Engineer: The target is a DUF2147 domain-containing protein from Rhodobacterales: MLALPVQADVVHGVWQTQPDDKGQIGHVRISDCGAALCGTIVRAYDKTGNEITTKNVGKQIVSKMTPTAGGAYEGRVLVPKFNRSLNGKMEVKGKRLKISGCLLGICNSRTWIRVN

The starting antibody Fv, with heavy (HC) and light (LC) chains each numbered sequentially, is: VH: EVKLQESGPGLVAPSQSLSITCTVSGFSLTSYSVNWVRQPPGKGLEWLGMIEYDGDTYYNSALKSRLSISKDNSKSQVFLKMNSLQTDDTARYYCARDAEEEDSGVMLYWGQGTSVTVSS VL: DIELTQSPASLAVSLGQRATISCRASKSLSDEFNTYLFWYQQKPGQPPKLLIYLASYRLSGVPDRFWGSGSGTDFTLNIHPVEEEDAATYYCQHTGSVPYTFGAGTKLEIK

Analyst: All structures and outcomes here are computed predictions, so real binding may differ.

Engineer: What does HC S104R + LC Y53H do in the first round?

Analyst: Predicted affinity falls, so the starting design remains the incumbent. The backbone of HC S104 hydrogen-bonds to target R84, whereas the arginine only grazes it, and neighboring HC D103 loses its own backbone bond there. LC H53 still lies against target L104 and I106. The disturbed heavy-chain loop is a plausible cause, though neither mutation is tested alone.

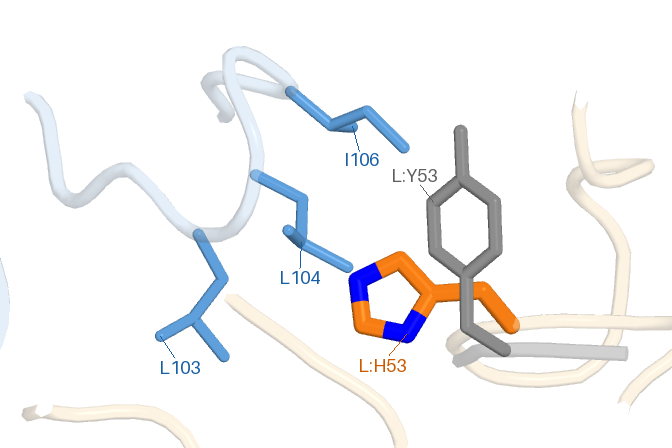
LC Y53H is shown with the old side chain gray, the new one orange, and target L103, L104 and I106 blue. Each close-up shows one of several predicted models, with close polar atoms joined by dashes; the text goes by what most predictions agree on, which may be fewer bonds.

Engineer: What about LC F38M, in CDR-L1?

Analyst: It is predicted to be harmless but no improvement, and the incumbent stays. The phenylalanine only brushes target L104 and methionine makes no lasting contact, so there seems little to lose.

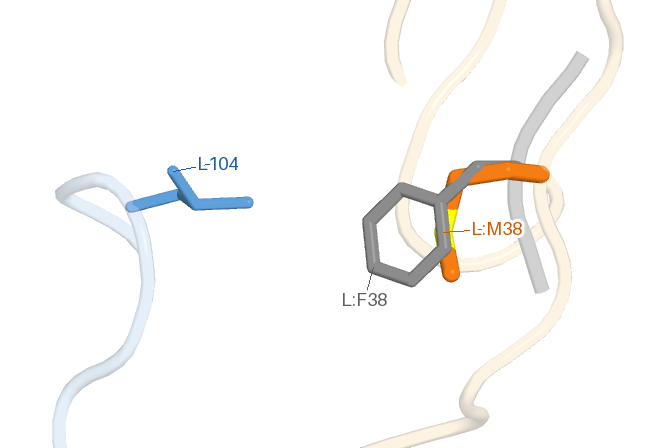
LC F38M is shown beside target L104.

Engineer: And LC L29I + S30D, in the same loop?

Analyst: Predicted affinity rises, making this the incumbent. LC residue 29 still skims target F82, and LC residue 30 keeps its backbone hydrogen bond to target K81. Aspartate may complement that lysine's positive charge, but no salt bridge appears, and the contacts leave the gain largely unexplained.

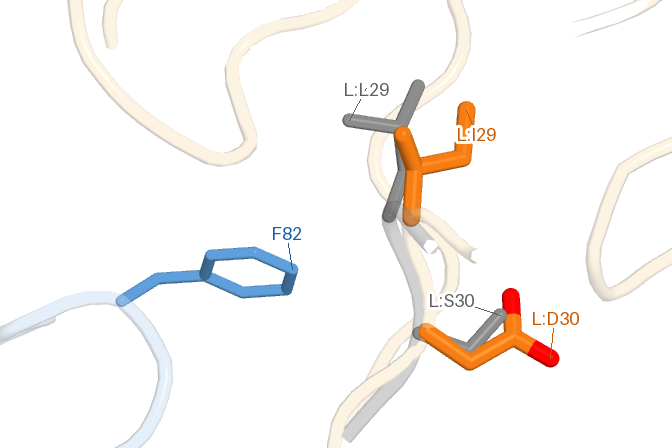
LC L29I + S30D is shown with target F82.

Engineer: How does HC S104I + LC T95P fare?

Analyst: It underperforms in silico and is dropped. Both original residues, in CDR-H3 and CDR-L3, hydrogen-bond to target R84 through their backbones. Both bonds disappear, as does LC Y36's contact with that arginine. The isoleucine reaches target L103 instead, which apparently cannot make up for the looser hold on R84.

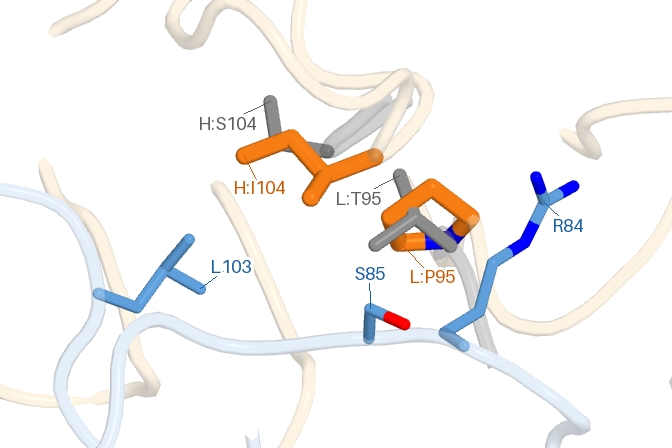
HC S104I + LC T95P is shown with target R84, S85 and L103.

Engineer: What happens with LC S97D, in CDR-L3?

Analyst: Predicted affinity increases, and the mutation is kept. Serine hardly reaches target F82, while aspartate rests against it. HC V106 also regains contact with target L104, although LC F33 loses target I99. The closer fit at F82 may explain the gain, perhaps helped by a negative charge near target K81.

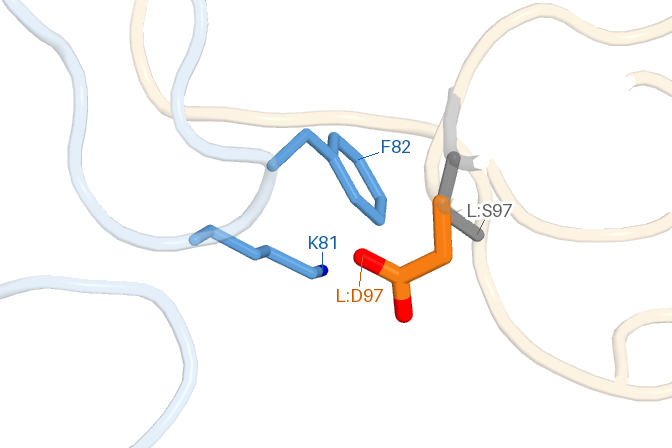
LC S97D is shown beside target K81 and F82.

Engineer: And LC Y57F, in CDR-L2?

Analyst: Predicted affinity is essentially unchanged, so tyrosine stays. Either ring sits against target I106, suggesting that the hydroxyl contributes little.

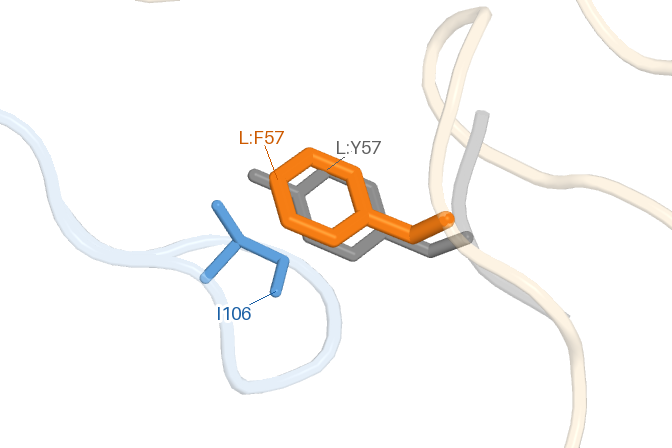
LC Y57F is shown with target I106.

Engineer: What comes of HC S104Y + LC G96Y?

Analyst: The pair is strongly disfavored by the calculation and discarded. In the incumbent, HC S104 bonds to target R84, and LC G96 lies at the fringe of target F82 and R84. The mutant cannot be placed reliably on the target, so crowding by the large rings is only a guess.

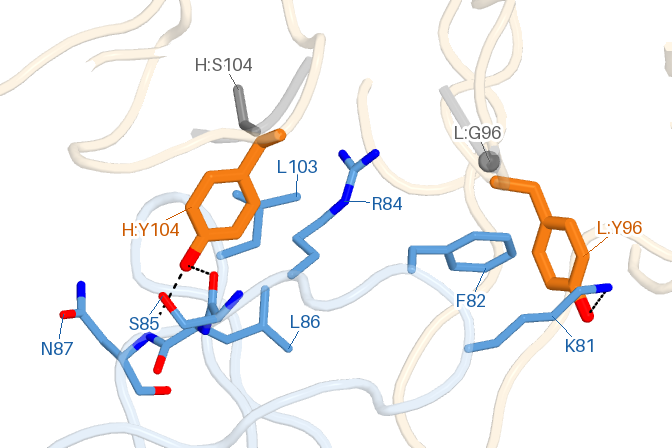
HC S104Y + LC G96Y is shown with target residues including F82, R84 and L103.

Engineer: What about LC N34S + Y53T?

Analyst: Predicted affinity decreases, and the incumbent stands. At LC framework position 53, tyrosine spans target L104 and I106, while the shorter threonine reaches only L104. LC N34's faint contacts with target L86, L103 and N108 shrink to L86 alone. Reduced coverage of this mostly hydrophobic surface could be responsible, through either mutation.

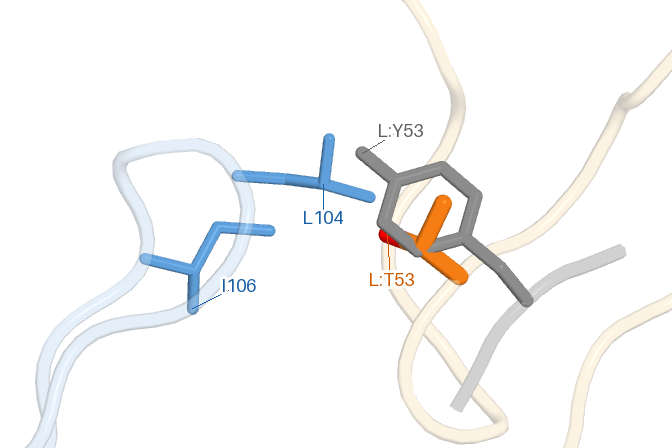
LC Y53T is shown beside target L104 and I106.

Engineer: How does HC E100L + LC Y36S do?

Analyst: Predicted affinity falls steeply, so neither is kept. HC E100 lies against target L103 and L104 and hydrogen-bonds to the L104 backbone. Leucine's side chain cannot form that bond and retains only the L104 contact. LC Y36 covers target F82, R84 and L103, whereas serine scarcely reaches R84. HC D103 also loses its salt bridge to R84. Any of these losses could contribute.

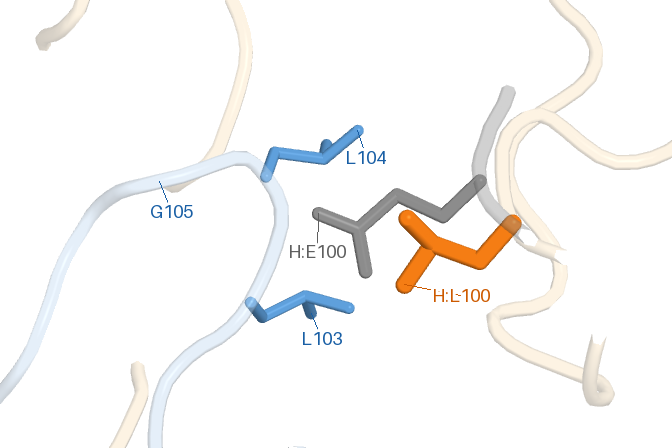
HC E100L is shown with target L103, L104 and G105.

Engineer: And HC E100F + E102W, both in CDR-H3?

Analyst: The pair is predicted to be very harmful and is set aside. Phenylalanine still meets target L103 and L104 but lacks the hydrogen bond. Tryptophan leans on target R76 where glutamate forms a salt bridge. The same partners remain in contact, which suggests that aromatic bulk cannot replace one or both polar interactions.

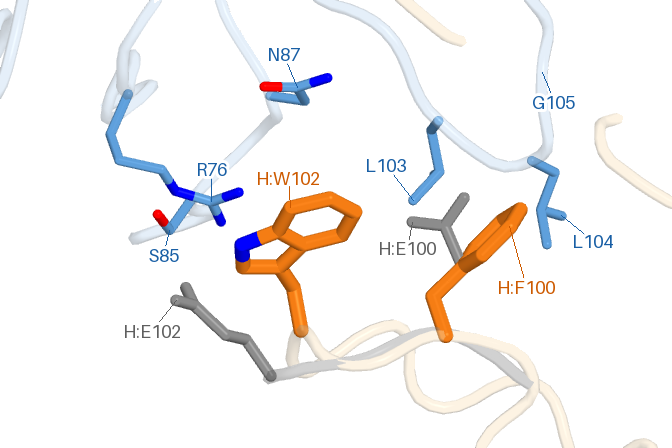
HC E100F + E102W is shown with target residues including R76, L103 and L104.

Engineer: What does LC I29L + D31T do?

Analyst: It outperforms the incumbent in silico and replaces it. LC position 29 returns to leucine, still at the edge of the interface. LC T31 keeps aspartate's contacts with target V79 and F82 but leaves K81, which now bonds to the backbone of LC S28. HC A99 and V106 gain contacts with target L104 and L103, respectively. A small, uncharged threonine may suit its hydrophobic neighbors better, though its effect is not isolated.

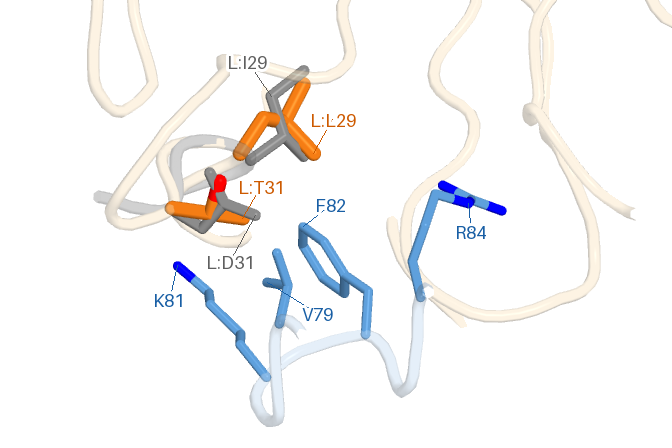
LC I29L + D31T is shown with target V79, K81, F82 and R84.

Engineer: What about HC G105Y + LC T31Y?

Analyst: This is disfavored by the calculation and not carried forward. Where HC G105 just brushes target R84, tyrosine contacts F82, R84, L86 and L103 and bonds to the R84 backbone. However, HC D103 loses its salt bridge and backbone bond to R84, and LC Y31 trades target V79 for K81. The new contacts seem to displace more useful ones.

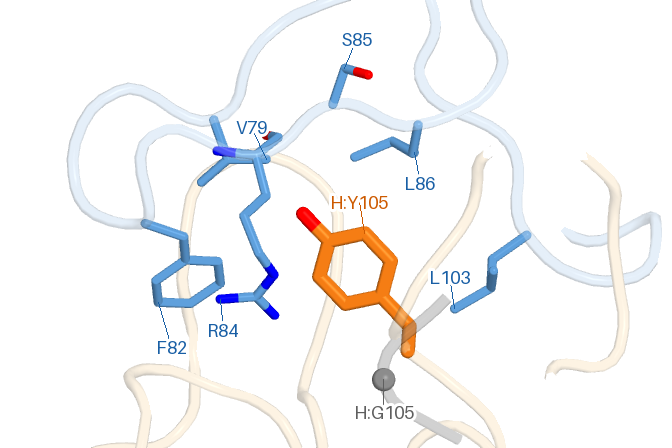
HC G105Y is shown with target residues including F82, R84, L86 and L103.

Engineer: How does LC S28T + F33V fare?

Analyst: Predicted affinity decreases sharply, leaving the incumbent in place. LC F33 nestles against target strand residues V77, L86, I99, S100 and G101. Valine keeps the backbone bond to target N108 and touches V79 and L86, but gives up the rest of that patch, probably because it is too short. LC T28 also loses the bond to target K81, so the cost may be shared.

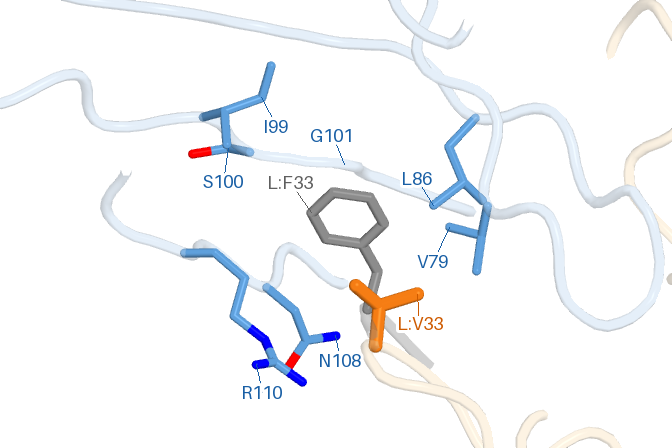
LC F33V is shown with target residues including V79, L86, I99 and N108.

Engineer: And LC T31L + D97H?

Analyst: It underperforms in silico and is not adopted. Both positions still touch target F82, but leucine loses target V79 and histidine removes a negative charge. HC V106 also parts from target L103 and L104, and HC D103 loses its backbone bond to R84. Simply touching F82 appears insufficient.

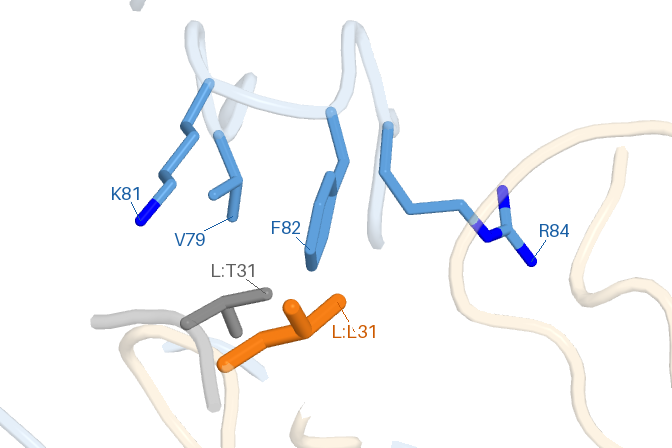
LC T31L is shown with target V79, K81, F82 and R84.

Engineer: What happens with LC F33T + N34L?

Analyst: Predicted affinity falls a long way, and the incumbent holds. Threonine keeps the backbone bond to target N108 but none of the ring's packing. Leucine exchanges LC N34's hydrogen bond to N108 for contact with target L86. This again points to the value of LC F33, although it is never changed alone.

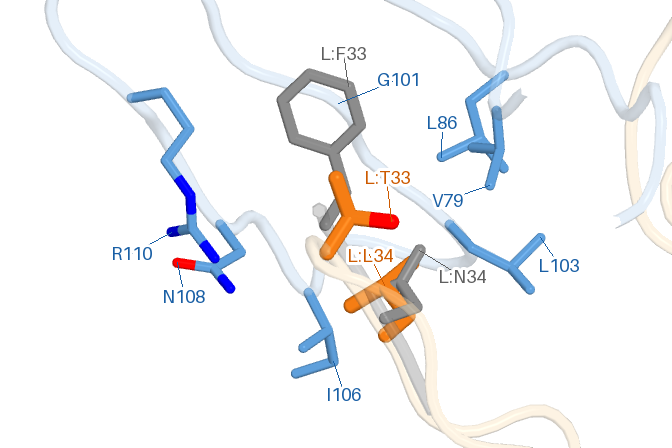
LC F33T + N34L is shown with target residues including L86, G101 and N108.

Engineer: Which design is best overall?

Analyst: The one carrying LC S30D + D31T + S97D, with HC unchanged. Its predicted affinity is far above the starting design's, and its interface is modelled with confidence. Its sequence is: VH: EVKLQESGPGLVAPSQSLSITCTVSGFSLTSYSVNWVRQPPGKGLEWLGMIEYDGDTYYNSALKSRLSISKDNSKSQVFLKMNSLQTDDTARYYCARDAEEEDSGVMLYWGQGTSVTVSS VL: DIELTQSPASLAVSLGQRATISCRASKSLDTEFNTYLFWYQQKPGQPPKLLIYLASYRLSGVPDRFWGSGSGTDFTLNIHPVEEEDAATYYCQHTGDVPYTFGAGTKLEIK

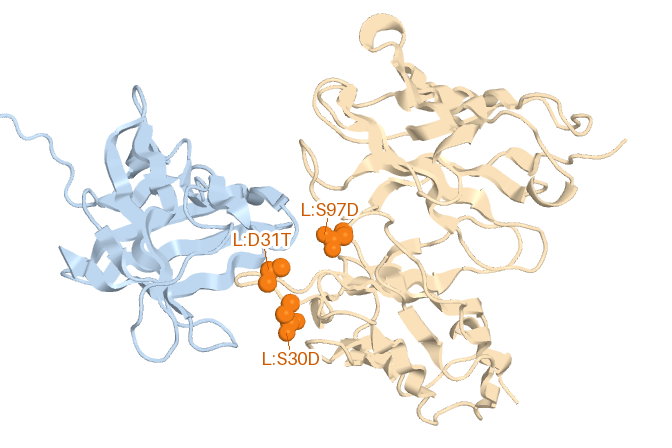
The final complex is shown with the target pale blue, the binder pale orange, and the side chains of LC S30D + D31T + S97D as orange spheres.

Engineer: What does this target want from a binder?

Analyst: The predictions favor hydrophobic coverage combined with specific polar bonds, though paired mutations make most single-position lessons tentative. Aromatic rings suit LC 33, on the target strands around L86 and I99, LC 36, beside target F82 and R84, and LC 53, over target L104 and I106. At LC 57, tyrosine and phenylalanine serve about equally.

Acidic side chains are favored at HC 100, for the target L104 backbone, and at HC 102 and 103, for salt bridges to target R76 and R84. Near target V79, K81 and F82, the preferred combination is aspartate at LC 30 and 97 with a compact threonine at LC 31.

The predictions argue against shrinking the rings at LC 33, 36 and 53, making those CDR-H3 glutamates hydrophobic, or placing proline at LC 95. They also discourage bulk at HC 104, HC 105, LC 31 and LC 96. Preserving the bonds around target R84 appears to matter more than adding contact there.